The target is the autoproteolytic subunit of bacterial DNA polymerase V, the error-prone enzyme that copies past DNA lesions. The site spans several strands and their neighboring loops, mixing prolines and other nonpolar side chains with a cluster of arginines.

Target sequence: MFDPPSPLLPPGVIGPADADAPELALPLLSNRVTCGFPSPAEDFYGENDALDLNRHCILNPVSTFFMRADTGISMINFGIYPDDTLIVDRSITPRHGHIVIAIWDSGFTCKQLQRRGRRFELHSGHPDYPPILVPPDMELEIWGVVTWNFRQLLGRKR

The starting design is a helical minibinder of 72 residues: SYLLDELMDILEEYWDSYRRMFDKKGMSEEEIRKYLEDNVKLYVYGYDVTEEELQEMIDEVSDYFIKKYRAQ

All structures and binding changes here are computational predictions rather than laboratory observations.

At the outset, the binder's helix 1 runs past target Arg116 and Leu133 toward the loop from Pro127 to Pro131. Helix 2 and the loop after it cover target Trp104, Arg118, Arg119, Pro135, Pro136 and Met138. Each mutant is made from, and compared with, the best design so far, which I call the current lead.

Relative to the starting design, Met21Phe leaves the predicted association with the target about the same. Both side chains rest against target Pro130 from helix 1, so the ring seems to do much the same nonpolar job as methionine. Binder Tyr18 loses its hydrogen bond to the backbone of target Pro131, with no evident net cost. Met21 stays.

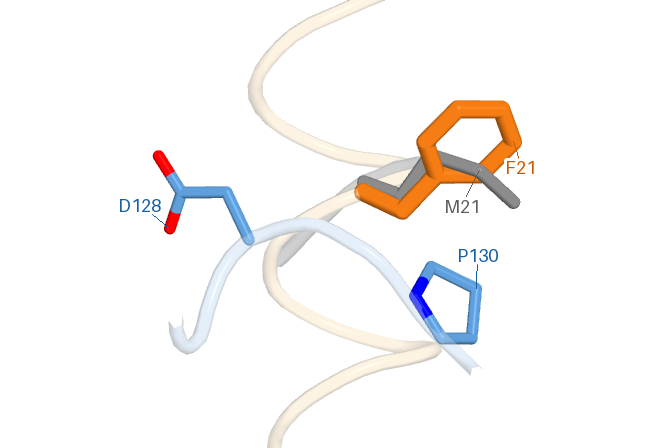
Met21Phe beside target Asp128 and Pro130, with the old side chain gray, the new one orange and target residues blue. Dashes in these pictures mark polar contacts in a single prediction; some don't hold up in repeat predictions, and the text doesn't count them.

Tyr18Asp, within the binding face of helix 1, is predicted to disfavor binding heavily. The tyrosine lies against target Pro130 and hydrogen-bonds to the Pro131 backbone, whereas the mutant has no reliable placement on the target. A short, charged side chain is probably a poor substitute for a ring covering proline. The swap is dropped.

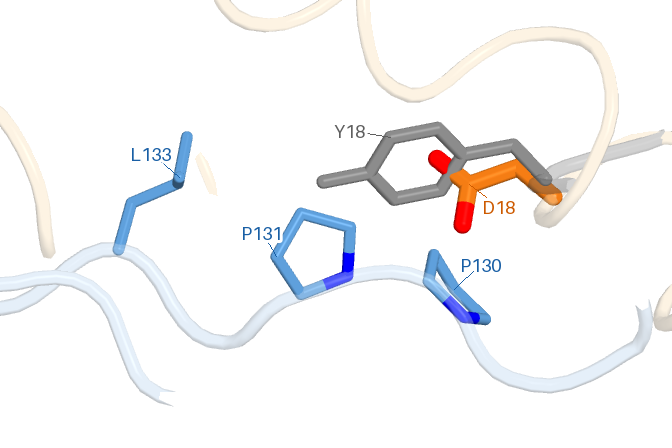
Tyr18Asp overlaid on the earlier design's pose, near target Pro130, Pro131 and Leu133.

If the binder takes Glu6Gln, its complex is expected to form less readily. Glu6 on helix 1 only grazes target Arg119, and glutamine makes no lasting contact. Since the two are similar in size, the loss of negative charge is the likely cause: electrostatic attraction does not need close packing. Glu6 is retained.

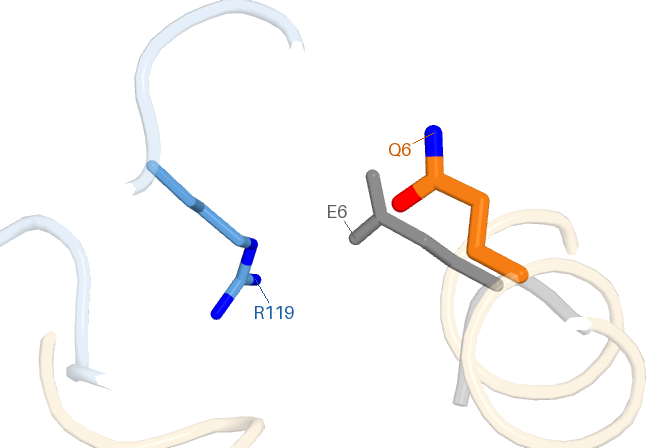
Glu6Gln next to target Arg119.

With Glu13Val/Tyr14Ala/Leu42Phe, predicted affinity falls sharply. In the current lead, Glu13 forms a salt bridge with target Arg116, Tyr14 hydrogen-bonds to that arginine while touching target His123 and Pro131, and Leu42 nestles against target Trp104, Pro135 and Met138. The mutant cannot be placed with confidence and is discarded. Removing both polar partners of Arg116 could explain this, as could the extra bulk at 42, and their effects cannot be separated here.

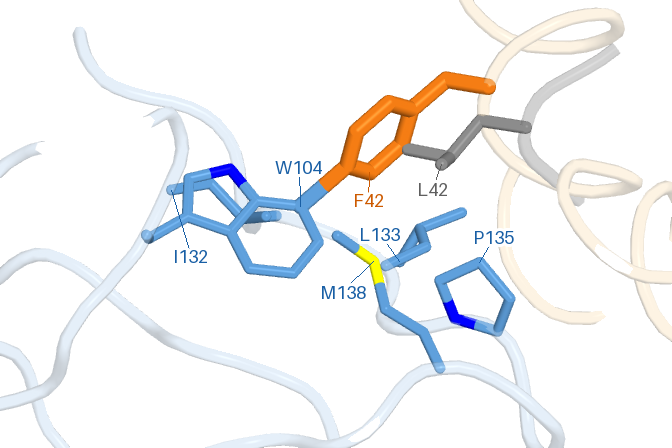
Leu42Phe among target Trp104, Ile132, Leu133, Pro135 and Met138.

On this prediction, Arg20Leu would make binding much weaker. Arg20 extends from helix 1 across target Pro127 and Asp128, and with leucine no convincing complex emerges. A long, positive side chain presumably suits this acidic turn better than a branched hydrocarbon, and the lead keeps its arginine.

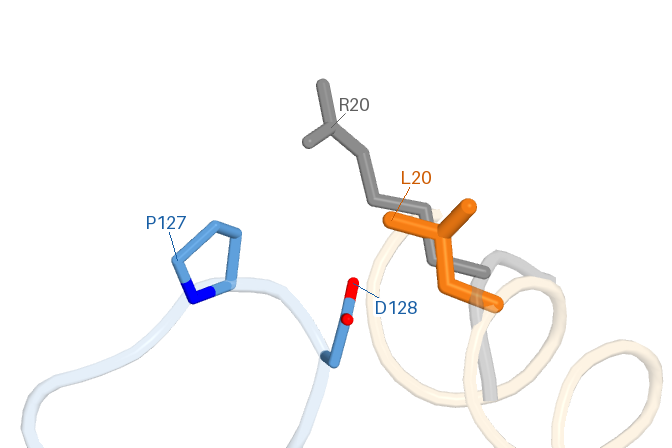
Arg20Leu facing target Pro127 and Asp128.

Relative to the current lead, Glu6Arg greatly weakens the modelled association. The glancing contact with target Arg119 gives way to a binder with no dependable docked position, and the swap is rejected. With Glu6Gln, this suggests a charge trend beside the target's arginines: negative does best, neutral worse and positive far worse.

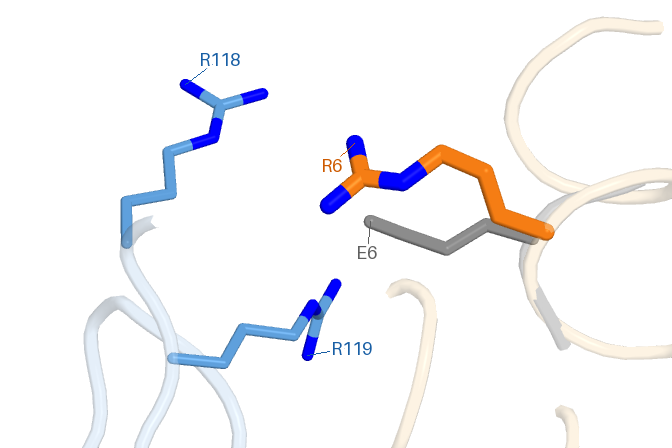
Glu6Arg near target Arg118 and Arg119.

Ile10Lys/Ser17Val/Tyr43Glu, all within the binding region, strongly disfavors computed binding. Ile10 ordinarily contacts target Arg116 and Leu133, while Ser17 hydrogen-bonds to the backbone of target Pro127 and touches Pro130. Tyr43 on helix 2 lies against target Arg119 and Leu133, bonding to that arginine through its own backbone. The mutant's bound arrangement is uncertain, and it is set aside. Lysine beside an arginine, a lost serine hydroxyl and a lost ring are all plausible contributors.

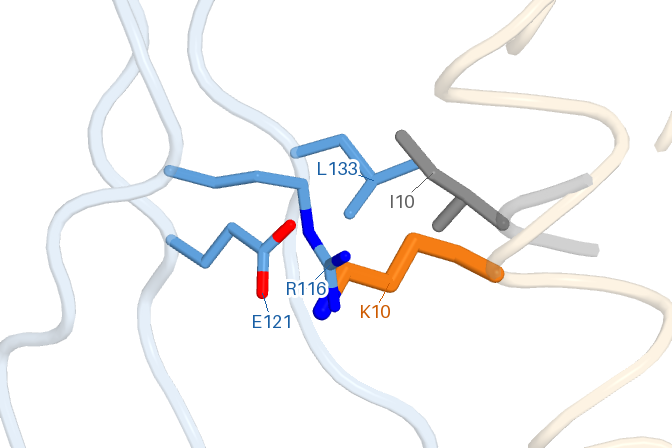
Ile10Lys overlaid on the earlier design's pose, with target Arg116, Glu121 and Leu133.

If the binder undergoes Arg70Lys, its complex is predicted to form more readily. Position 70 is on helix 3, where neither residue keeps contact with the target, so the contacts don't explain the gain. The hydrogen bond from binder Tyr18 to target Pro131 disappears again, which suggests that Tyr18Asp suffers from lost packing or added charge more than from losing that bond. This mutant becomes the current lead.

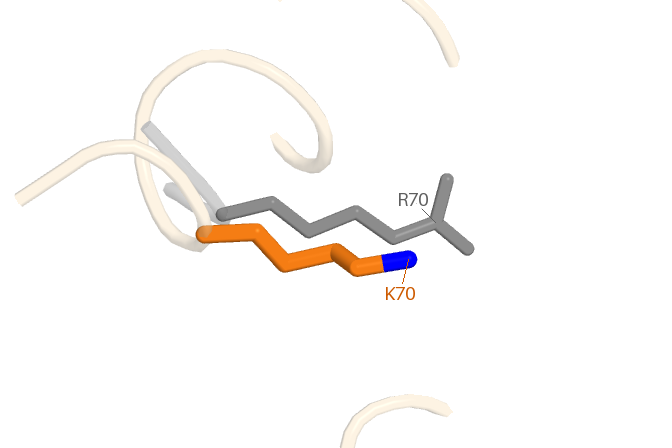
Arg70Lys, with no target residue close enough to draw.

Modified through Tyr14Asp/Leu42Tyr/Ser62Val, the binder loses much of its predicted affinity. The swaps remove the ring that meets target Arg116, His123 and Pro131, and put a larger, more polar residue at the target's Trp104, Pro135 and Met138 patch. Ser62 on helix 3 has no regular contact to lose. No trustworthy complex results, and the mutant is dropped. The two interface swaps are the natural suspects, though neither is isolated.

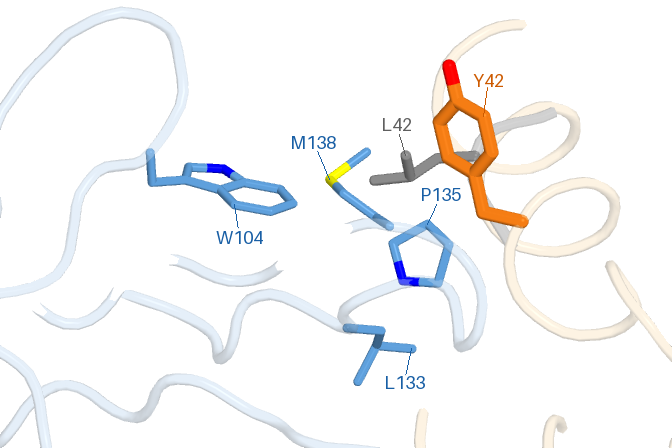
Leu42Tyr against target Trp104, Leu133, Pro135 and Met138.

By the same kind of prediction, Leu42Tyr/Tyr43Arg/Tyr47Ser would make binding far weaker. In the current lead, Leu42 covers that nonpolar patch, Tyr43 hydrogen-bonds to target Arg119 and leans on Leu133, and Tyr47 in the following loop rests on target Pro136. The mutant finds no clear binding mode and goes no further. An arginine facing Arg119 may be repelled, although altered packing at the other two positions could matter as much.

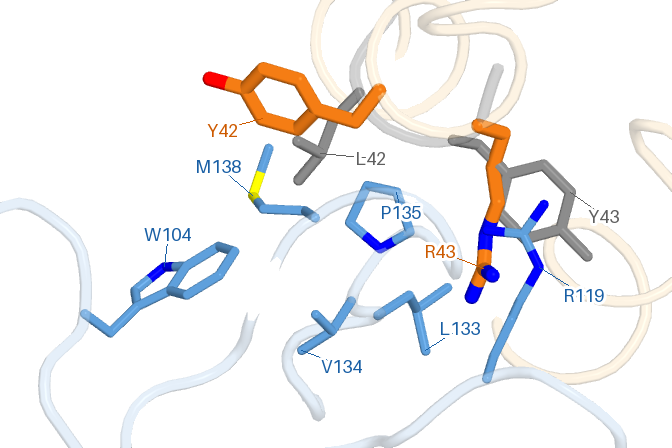
Tyr43Arg and Leu42Tyr overlaid on the earlier design's pose, near target Trp104, Arg119, Leu133, Pro135 and Met138.

Compared with the current lead, Glu51Asp does not appreciably alter the predicted association. It shortens a helix 3 side chain while keeping its charge, and neither version engages the target steadily. The lead is unchanged.

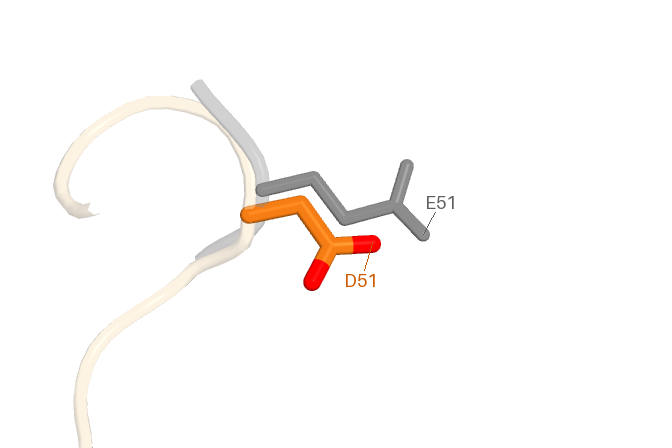
Glu51Asp, with no target residue within drawing distance.

Tyr47Glu, in the binder's contact loop, has a roughly neutral influence on modelled binding. It trades packing against target Pro136 for salt bridges with target Arg118 and Arg119. The new charge pairs seem only to offset the lost ring, perhaps because charged groups pay to shed water when they meet. Tyr47 remains.

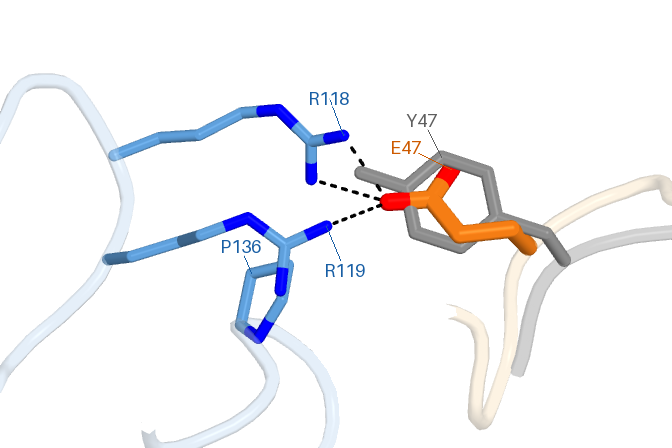
Tyr47Glu with target Arg118, Arg119 and Pro136.

If the binder takes Ile10Thr/Glu51Asp/Asp63Glu, the complex is expected to form more readily. The smaller Thr10 keeps isoleucine's contact with target Leu133 but lets go of Arg116. Meanwhile binder Glu6 gains a salt bridge with target Arg119, and binder Tyr14 now touches and hydrogen-bonds to target Glu121. Positions 51 and 63 on helix 3 have no steady contact before or after.

Threonine may let helix 1 settle differently, and Glu51Asp alone changes little, but nothing separates Ile10Thr from its companions. All three swaps enter the current lead.

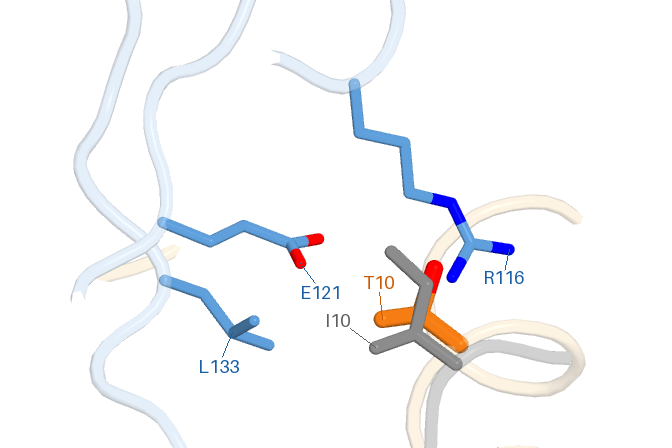
Ile10Thr beside target Arg116, Glu121 and Leu133.

With Ser17Tyr/Tyr18Leu/Tyr47Met, computed affinity drops steeply. Before the swaps, Ser17 bonds to the backbone of target Pro127, both Ser17 and Tyr18 touch target Pro130, and Tyr47 meets target Pro136. Afterward the binder cannot be reliably positioned. A bulky ring at 17 might crowd the target's loop just as its neighbor loses aromatic packing, but the blame cannot be divided. None is kept.

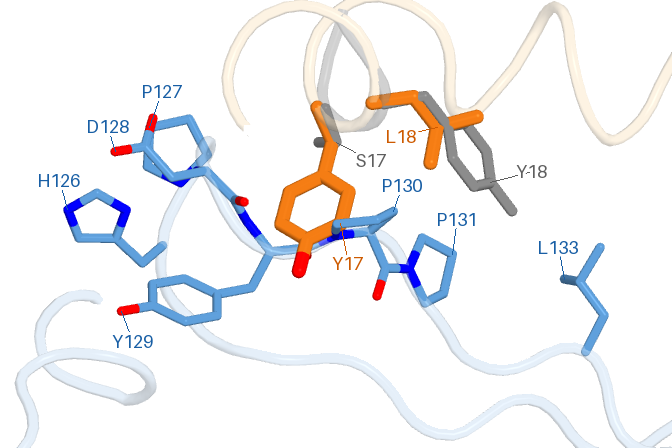
Ser17Tyr and Tyr18Leu overlaid on the earlier design's pose, along target His126 to Pro131 and Leu133.

On this prediction, Glu6Ser/Glu13Asp/Leu42Val would make binding much weaker. Glu6 and Glu13 form salt bridges with target Arg119 and Arg116, respectively. Serine removes one charge, aspartate shortens the reach of the other, and valine trims the side chain at the target's Trp104 patch. Any of these could contribute to the lack of a well-defined complex, and the lead stands.

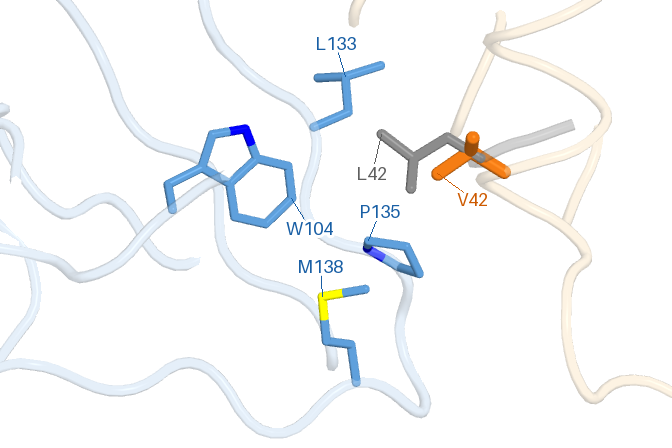
Leu42Val from the triple mutant, with target Trp104, Leu133, Pro135 and Met138.

Relative to the current lead, Leu42Val alone greatly weakens the predicted association. Leucine reaches target Trp104, Pro135 and Met138, while the valine mutant has no convincing docked arrangement. Valine is shorter, branches closer to the backbone and is less at home in a helix, so it probably fits this patch poorly. The swap is discarded, and it could account for the preceding result by itself, though that does not clear the two glutamate swaps.

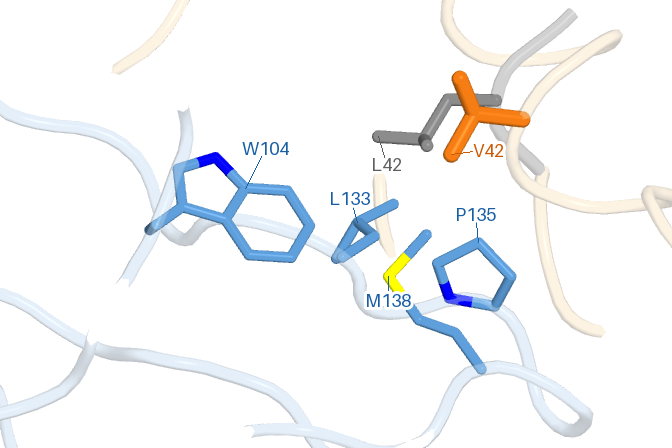
Leu42Val alone, facing target Trp104, Leu133, Pro135 and Met138.

Asn39Gln, on helix 2 at the edge of the binding region, is predicted to favor binding. Asparagine just brushes target Leu133, and glutamine has no persistent target contact, so direct contacts offer no explanation. Glutamine's greater preference for helices might steady the segment carrying binder Leu42 and Tyr43, but that is conjecture. The swap joins the current lead.

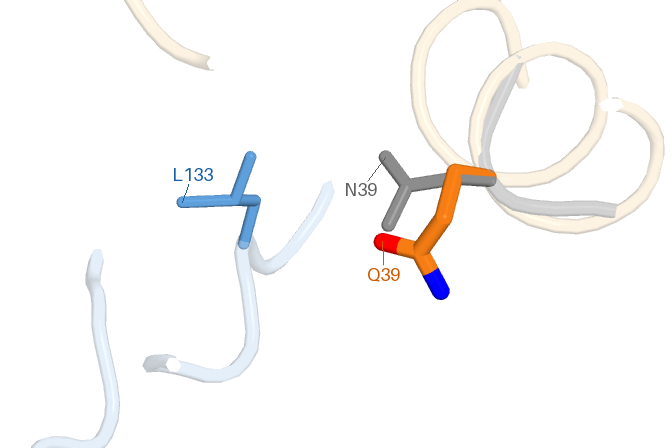
Asn39Gln near target Leu133.

If the binder undergoes Lys24Ser, its complex is expected to form about as readily. Lys24 on helix 1 lies against target Asp128 and forms a salt bridge with it, whereas serine hardly reaches it. That bridge appears to add little, perhaps because binder Arg20 also meets the same aspartate. Lys24 stays.

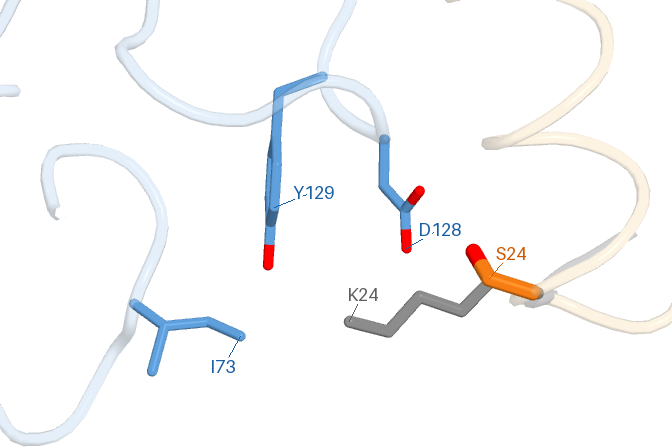
Lys24Ser with target Ile73, Asp128 and Tyr129.

The best design overall carries Ile10Thr/Asn39Gln/Glu51Asp/Asp63Glu/Arg70Lys. It is predicted to bind far better than the start, with a confidently modelled interface.

Final sequence: SYLLDELMDTLEEYWDSYRRMFDKKGMSEEEIRKYLEDQVKLYVYGYDVTDEELQEMIDEVSEYFIKKYKAQ

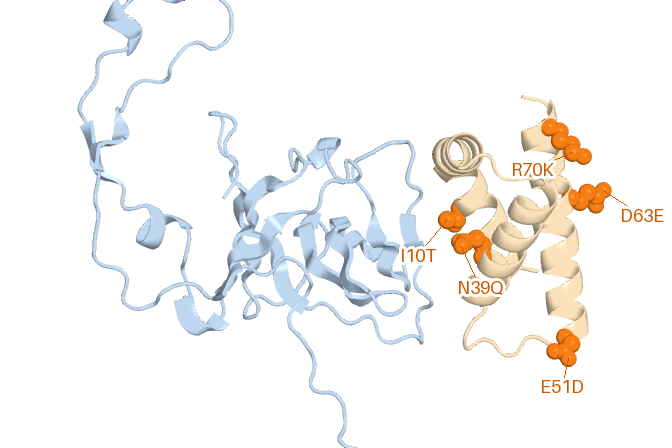
The final complex, with the target pale blue, the binder pale orange and side chains that differ from the start as orange spheres.

For this target, the predictions favor nonpolar packing flanked by complementary charges. The clearest support, from single swaps, is for leucine at binder position 42 against target Trp104, Pro135 and Met138, tyrosine at 18 over target Pro130, glutamate at 6 beside target Arg119, and arginine at 20 beside target Pro127 and Asp128. Binder Glu13, Tyr14, Ser17 and Tyr43 add polar links to target Arg116, Glu121, the Pro127 backbone and Arg119. They look worth preserving, although they are only changed in combinations.

Threonine at binder position 10, touching target Leu133, belongs to a favorable combination, and Gln39 and Lys70 help for reasons the contacts do not reveal. There is some latitude for phenylalanine at 21, serine at 24 and glutamate at 47. The predictions argue against neutralizing or reversing the charge at 6, putting aspartate at 18 or leucine at 20, and shortening 42 to valine. Aromatic residues at 42 also deserve caution, since every combination containing one fares far worse.